The binder covers a surface of alphaproteobacterial anhydro-N-acetylmuramic acid kinase where loops offer aromatic rings and backbone hydrogen-bonding groups, bordered by strands and a C-terminal helix. It is a 94-residue minibinder that meets this surface mainly through its third and fourth helices. All structures and binding effects described here come from computation rather than measurement.

Target sequence: MQTIILECGSVRLVPFMPTDIHLVKDLHSDPYGNRCTEYSTNCTVVDAEELVRSAQQNQDDLGFAKWKAVSSDGAFLGWAGFTPVSETSEISLNYCLRLDVLDQDPDLPKRLCAALSDWFFENTYFSHLVAVVRTDNRTMREVVKGNGFYHRESKVIEGMQADVFQLLSPSMQSYLMSA

Starting binder sequence: MRALEEVIEGYRRAKAEIVESGNLSADEARRLIERFHARLKERVGIDNEDALEHFVDNLEAVSGFGDERRRLEAIGILNDFLVFPEELLRRRRQ

This is the structural model for those sequences.
């Protein structure tokens, strides 16, 4: 039984295990566009192994990472969580959910992002969070904007055109209001 | 406008030096934030003591070397300090 990091309704986020590599490979083999927010455009077995290994390392080193998303019945839904942006050391929120999950619950990404944002500001000393979104990923752009992220800049990251969106912690927003 | 740009750029350079050196200390980070808060107040008229106290308290809470999470949080606090002045500059450049 895996430790539950966060619950969002019936969705549970849990740490990845090495046995999850093929779940990730299958997930990322779908040509579905909003999964590509992580700058990868191709997914091989090696790419899936690296995602799982990196997530396990980040969980061990940082206490936050990409986490496997499962239903209360244990069904694999995808993943969601956080990754450091190597260039800035900012923390980026991201998710990748199965297409059939999104079809049956189109609002899940918005609820999941809200739950993740709340967890992040409650469990860390960061006062802002980013979302690095491919410019062609309209779906994710609308999800993060709907959660209060605002556009900060557009840039090329590892050969990909991306928009960087930013969300401020409640305390940071309070300081901006008083300024 | 020129004063705000100069303060922001000075902060970015000083922050980059501390981060790139690999010798990030809580004292160095705190002094950087305090110095540039004073410059924002003096040169630009931005004075938010509650935000300064928040950032300094967070730096003291995460101070230390060796723990990767604590290092990332310290860099994050240095990034957090810059959010408001950069947003103000962005709006003025519209």
């Amino acid at each position: 039984m895996q430790t539950i990091i966060l619950e969002c309704g019936s969705v549970r986020l849990v740490p990845f295990m090495p046995t999850d590599i093929h779940l990730v490979k299958d997930l990322h083999s779908d040509p579905y566009g909003n999964r590509c927010t992580e700058y990868s455009t191709n997914c091989t077995v090696v790419d899936a192994e690296e995602l799982v290994r990196s997530a396990q390392q980040n969980q061990d080193d940082l206490g936050f990472a990409k986490w496997k998303a499962v239903s209360s019945d244990g069904a694999f839904l995808g993943w969601a969580g956080f990754t450091p942006v190597s260039e800035t050391s900012e923390i980026s929120l991201n998710y990748c959910l199965r297409l059939d999950v999104l079809d049956q619950d189109p609002d899940l990404p918005k609820r999941l992002c809200a739950a993740l944002s709340d967890w992040f500001f409650e469990n860390t000393y960061f006062s802002h969070l980013v979302a690095v979104v491919r410019t062609d990923n309209r779906t994710m752009r609308e999800v993060v904007k709907g959660n209060g992220f605002y556009h900060r800049e557009s840039k090329v990251i590892e050969g990909m055109q991306a928009d960087v969106f930013q969300l401020l912690s409640p305390s940071m927003q309070s300081y901006l209001m008083s300024a | 406008m020129r004063a705000l740009e100069e303060v922001i750029e000075g902060y970015r350079r000083a922050k980059a030096e501390i981060v790139e050196s690999g010798n990030l200390s809580a004292d160095e980070a705190r002094r950087l934030i305090e110095r540039f808060h004073a410059r924002l107040k003096e040169r630009v008229g931005i004075d938010n003591e509650d935000a300064l106290e928040h950032f300094v308290d967070n730096l003291e809470a995460v101070s230390g070397f060796g723990d990767e999470r604590r290092r990332l949080e310290a860099i994050g606090i240095l990034n957090d300090f810059l959010v408001f002045p950069e947003e103000l500059l962005r709006r003025r450049r519209q």

Each step mutates the working design, which is the starting binder until a variant predicted to bind better replaces it.

If the binder is given F65M+L72H, it will likely bind the target worse. L72, on helix 4, rests against target L62, P84 and S89, whereas histidine keeps only L62. Loop residue 65 gains a contact with target Y125 as methionine. A polar ring may suit the largely nonpolar patch less well than leucine, though the two effects are not separated.

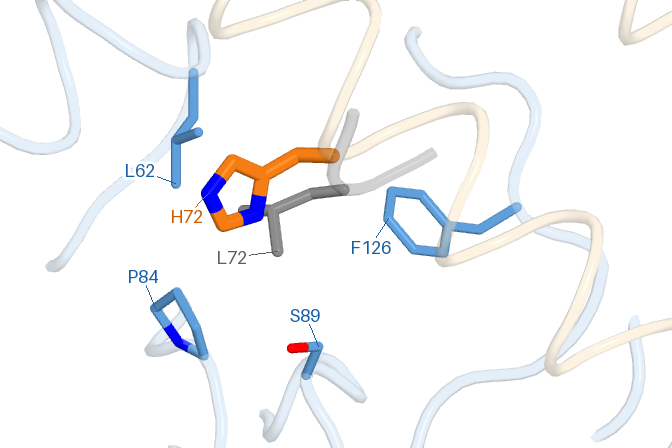
L72H beside target L62, P84, S89 and F126, with the old side chain in gray, the new one in orange and target residues in blue. These views use one predicted model apiece and draw its polar contacts as dashes; the discussion ignores those that don't recur across predictions.

If L72Q+D80L is introduced, the predicted verdict is severe impairment. D80, also on helix 4, hydrogen-bonds to the backbone of target S127 and H128 and to the H128 side chain. Leucine cannot make these bonds, and glutamine makes position 72 polar. Either could be responsible, but the variant cannot be placed reliably on the target, so its contacts are unknown.

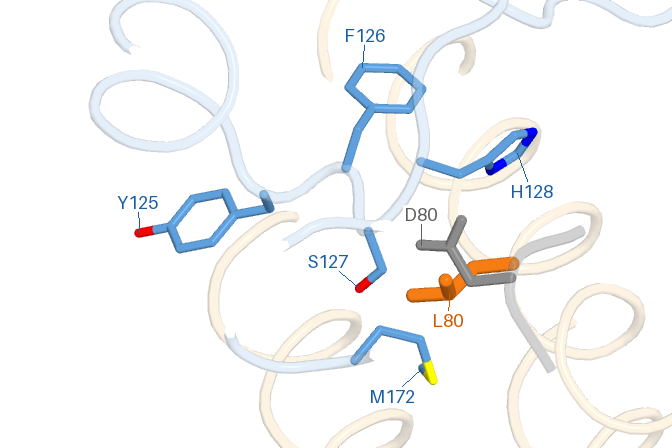
D80L with target Y125, F126, S127, H128 and M172.

Predicted affinity after L72A+E73D stands far below that of the working design. Alanine only grazes target S89. E73 lies against target T124, Y125 and F126 and bonds to the Y125 backbone, whereas aspartate merely brushes target L62. Binder R69 also loses its backbone bonds to the target, suggesting that shortening these adjacent side chains unseats this part of helix 4.

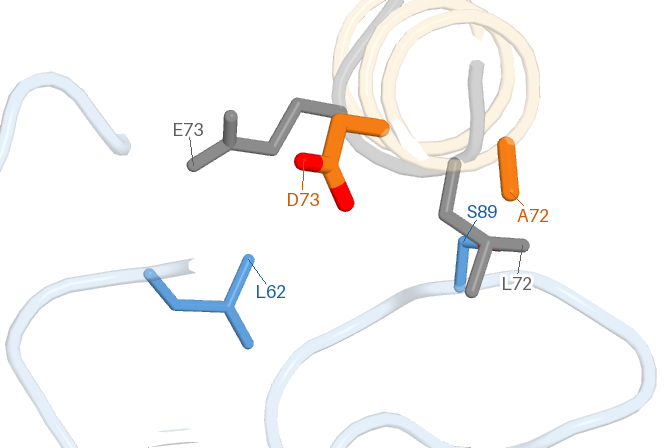
L72A+E73D with target L62 and S89, the old binder superimposed on the new pose.

With L59F in place, the binder is expected to underperform the working design by a wide margin. Neither side chain at this helix 3 position makes a lasting target contact, yet binder H54 loses its bond to target S127, and binder V83 leaves target H128. The effect appears indirect, perhaps because the larger ring disturbs packing between the binder's helices.

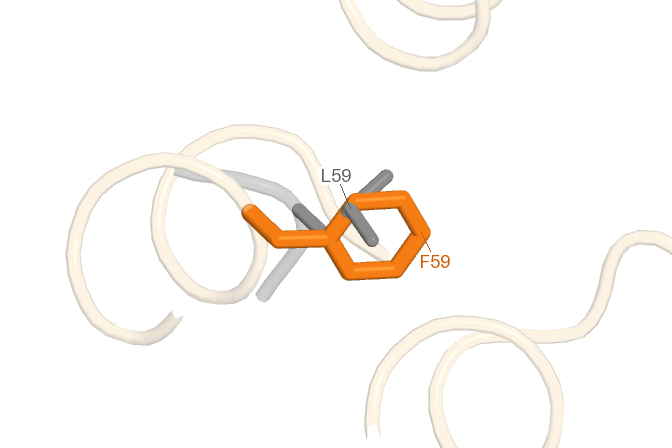
L59F, with no target residue near enough to draw.

N79K is a large predicted loss for binding. The asparagine, on helix 4, hydrogen-bonds to the backbone of target T88. Lysine instead lies against target E90 and H128, bringing its positive charge near target R152, while binder N48 and H54 lose contacts. The missing bond and charge repulsion are both plausible causes.

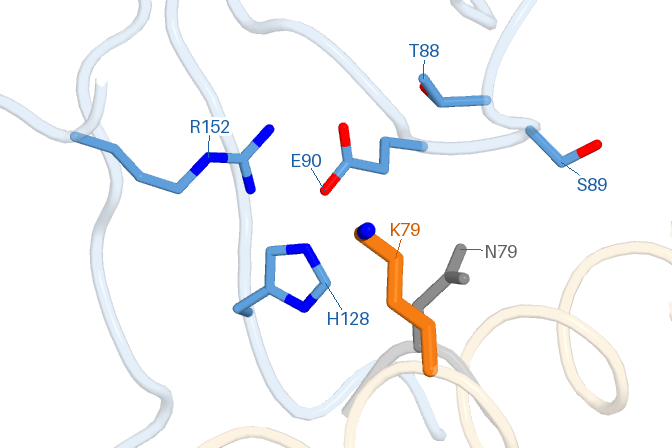
N79K with target T88, S89, E90, H128 and R152.

For E73K+D80S, the direction of computed binding is steeply downward. No dependable bound arrangement emerges. Both original carboxylates engage the target stretch from T124 to H128, so reversing one charge and replacing the other with a short hydroxyl side chain probably undermines that attachment.

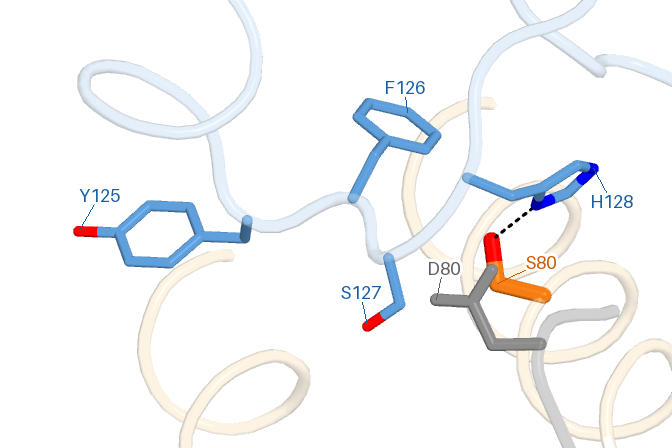
D80S with target Y125, F126, S127 and H128.

Given R69K, the binder will likely bind much worse. From helix 4, arginine bonds to the backbone of target L62 and N123 and lies against target L62 and F64. Lysine retains only the L62 packing, and binder N48, H54 and N58 also lose contacts. Since the charge is conserved, the reach and branched hydrogen bonding of the guanidinium group seem to be what matters.

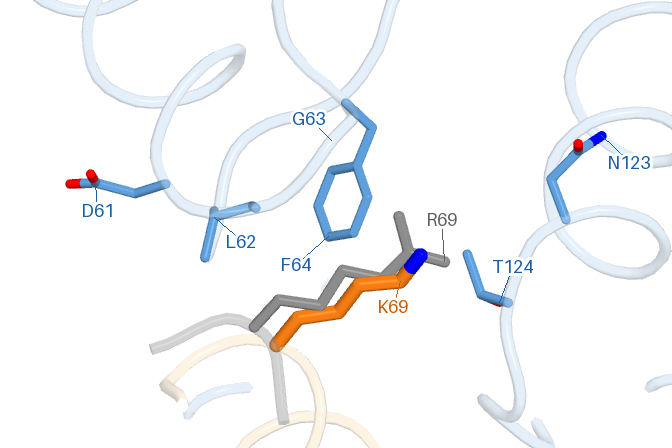
R69K with target D61, L62, G63, F64, N123 and T124.

When H54W+D80N is introduced, the computed verdict is strong impairment. H54, on helix 3, bonds to target S127 and Y175, while tryptophan settles against target S171 and M172 instead. Asparagine at 80 still bonds to target S127 and H128, but no longer to their backbone. An amide may be a poorer partner for backbone NH groups than a carboxylate, although the bulky tryptophan could equally account for the loss.

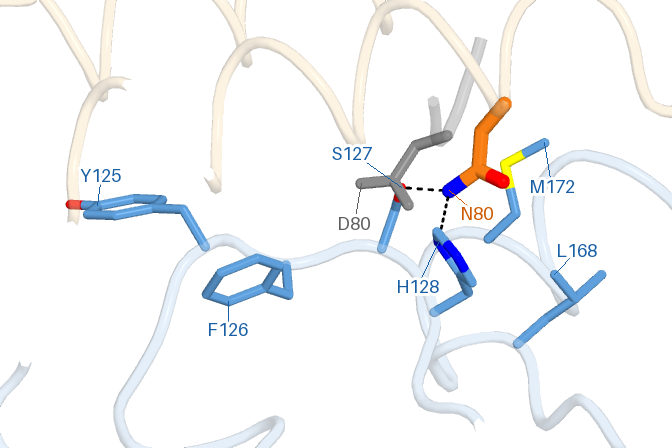
D80N with target Y125 to H128, L168 and M172.

Modelled affinity after E73L+R90Y falls below that of the working design. Leucine touches target L62 and F126 but gives up the bond to the target Y125 backbone. Late in helix 4, R90 only skims target H151 and R152, and tyrosine finds no stable partner. The cost cannot be assigned to either mutation alone.

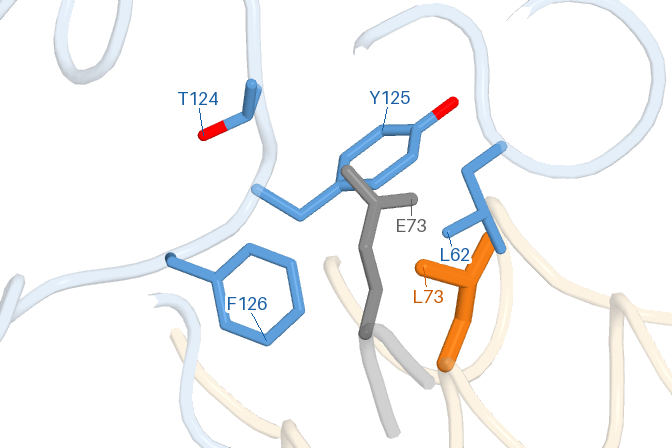
E73L with target L62, T124, Y125 and F126.

Carrying L72F, the binder is predicted to underperform the working design. Phenylalanine keeps target P84 and S89 but loses target L62, and binder E73 no longer lies against target Y125. Hydrophobicity alone thus seems insufficient here, with leucine's shape probably fitting the patch better than a flat ring.

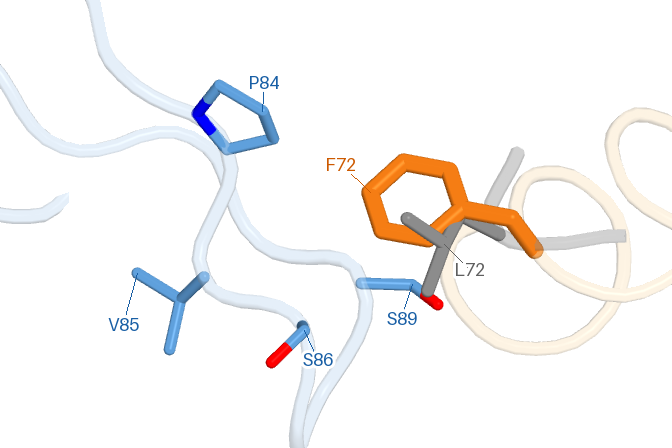
L72F with target P84, V85, S86 and S89, the old binder superimposed on the new pose.

V62F+E87M is a heavy loss for computed binding. Binder position 62, on helix 3, contacts target Y125 with either side chain. On helix 4, E87 rests against target Y150, whereas methionine scarcely reaches target L176. Binder N48, H54 and D80 each lose hydrogen bonding, which suggests that the added bulk, the lost Y150 contact or both shift the wider interface.

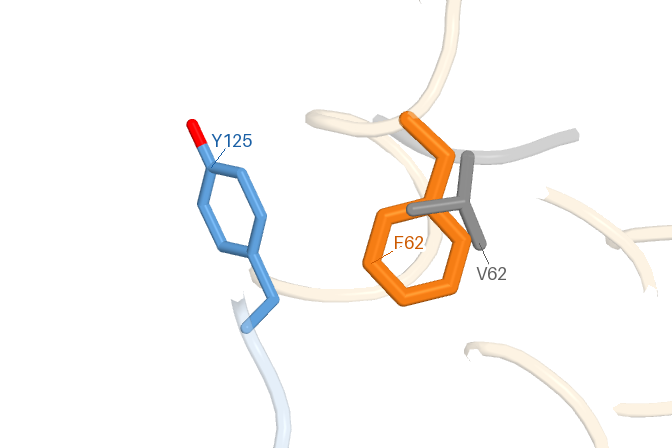
V62F with target Y125.

For E73T, the direction of predicted binding is upward. Threonine keeps only the contact with target F126, giving up T124 and Y125, and binder R69 loses its bond to target N123. Meanwhile binder F84 gains target M172 and Y175. The smaller residue may let helix 4 seat better, but the same F84 contacts appear in earlier, poorer variants, so the contacts do not fully explain the gain. E73T enters the working design.

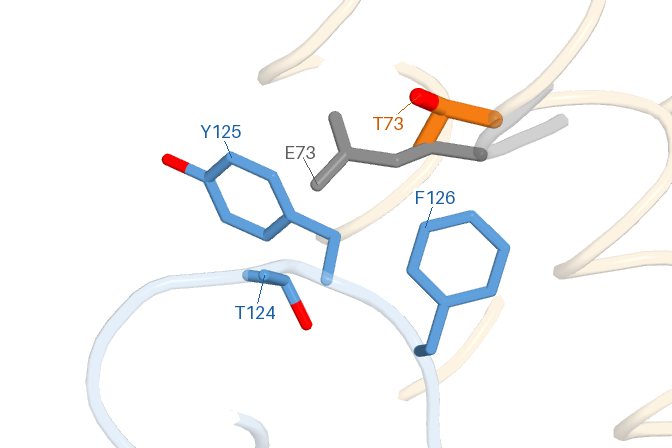
E73T with target T124, Y125 and F126.

If this binder is given D67E+P85M, it will likely bind the target better. Neither helix 4 position holds a target contact before or after. Binder E87 gains target L168, while binder T73 and V83 let go of target F126 and M172, respectively. Replacing proline restores a backbone NH, and glutamate favors helices more than aspartate does, so a more regular helix is a reasonable inference. Both mutations are carried forward, their contributions unresolved.

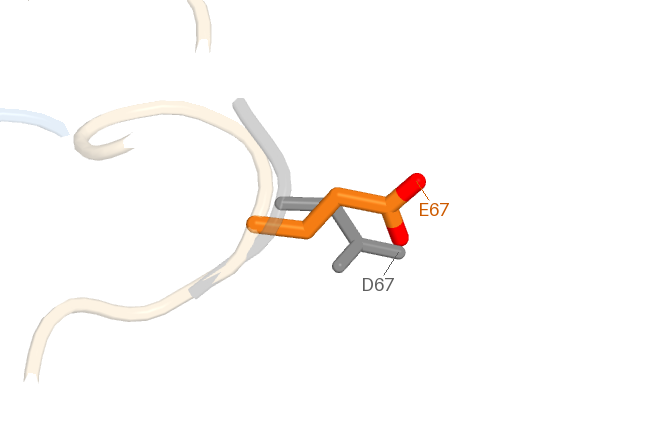
D67E, with no target residue within drawing distance.

With A61L+D80P introduced, the expected verdict is major impairment. A61, on helix 3, sits against target Y125, which leucine hardly reaches. Proline at 80 still touches target S127 but forfeits all of the aspartate's hydrogen bonds and may distort helix 4. This agrees with the other D80 replacements, although each has a companion mutation.

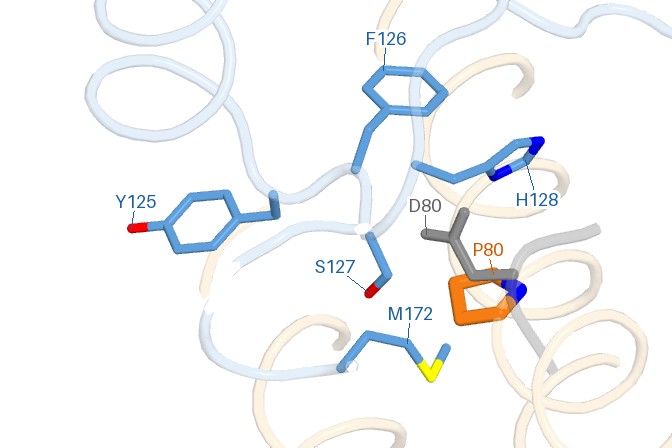
D80P with target Y125, F126, S127, H128 and M172.

Predicted affinity after L88Y stands about level with that of the working design. Leucine, late in helix 4, touches target L176, and tyrosine keeps that contact while extending to target A179. Binder R90 gains target Y150 as binder F84 loses target Y175. This edge seems to accept a larger side chain without rewarding it, and leucine is retained.

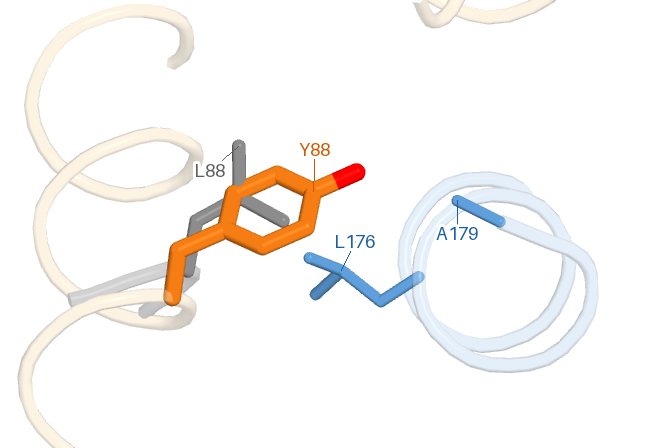
L88Y with target L176 and A179.

With F84L+E87F in place, the binder is expected to roughly match the working design. Leucine at 84 keeps target M172 and L176 but loses Y175. Phenylalanine at 87 covers target Y150, L168 and L176 as glutamate does, without the hydrogen bond to Y150. This largely nonpolar surface may tolerate varied side chains, or the two effects may cancel. The pair is not adopted.

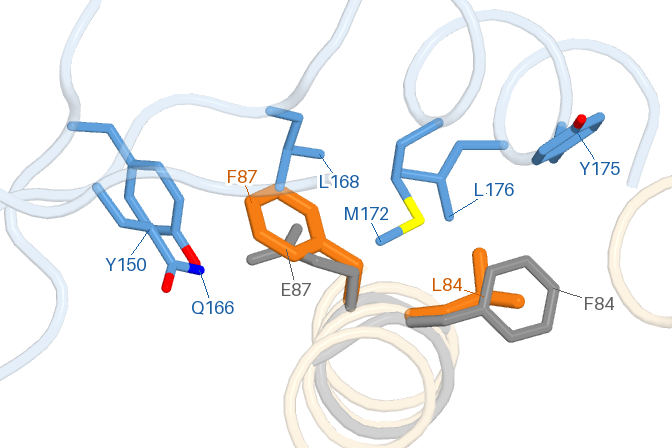
F84L+E87F with target Y150, Q166, L168, M172, Y175 and L176.

I77Y is a predicted loss for binding. Isoleucine on helix 4 makes only glancing contact with target Y125, and tyrosine engages it more fully. Target M172 gains binder V83 but loses binder F55. The added contact does not explain the outcome, although the larger ring may crowd the neighboring helix. Isoleucine stays.

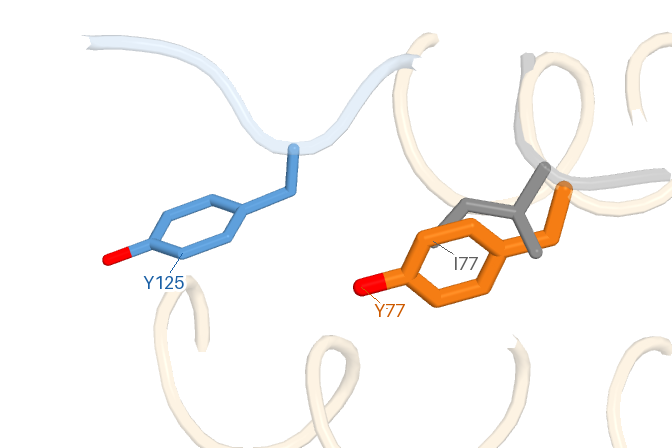
I77Y with target Y125.

The best design overall carries D67E+E73T+P85M. It is predicted to bind far better than the starting binder, and its interface is modelled with confidence.

Final binder sequence: MRALEEVIEGYRRAKAEIVESGNLSADEARRLIERFHARLKERVGIDNEDALEHFVDNLEAVSGFGEERRRLTAIGILNDFLVFMEELLRRRRQ

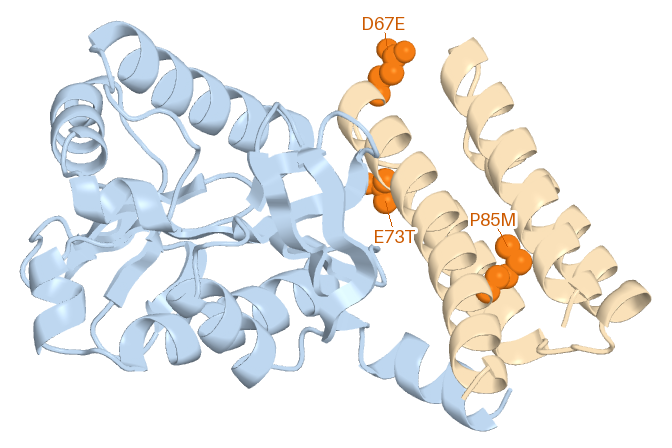
The whole final complex, with the target in pale blue, the binder in pale orange and the side chains of D67E+E73T+P85M as orange spheres.

The predictions favor a binder whose helix 4 hydrogen-bonds to the target's backbone: arginine at 69 to target L62, asparagine at 79 to target T88, and aspartate at 80 to target S127 and H128. Leucine at 72 suits the patch formed by target L62, P84 and S89. On helix 3, H54 bridges target S127 and Y175, while N58 and the small A61 and V62 of the binder surround target Y125. Binder positions 84, 87 and 88 cover the nonpolar surface around target L176 and appear more permissive, with leucine or an aromatic ring serving at 84 and 88.

They also favor threonine at binder position 73 and, taken together, helix-friendly residues at 67 and 85, away from direct contact. They disfavor lysine at 69 or 79 and aromatic bulk at 59, 72 or 77. On the evidence of paired mutations only, they also argue against replacing D80 or enlarging binder positions 54, 61 and 62.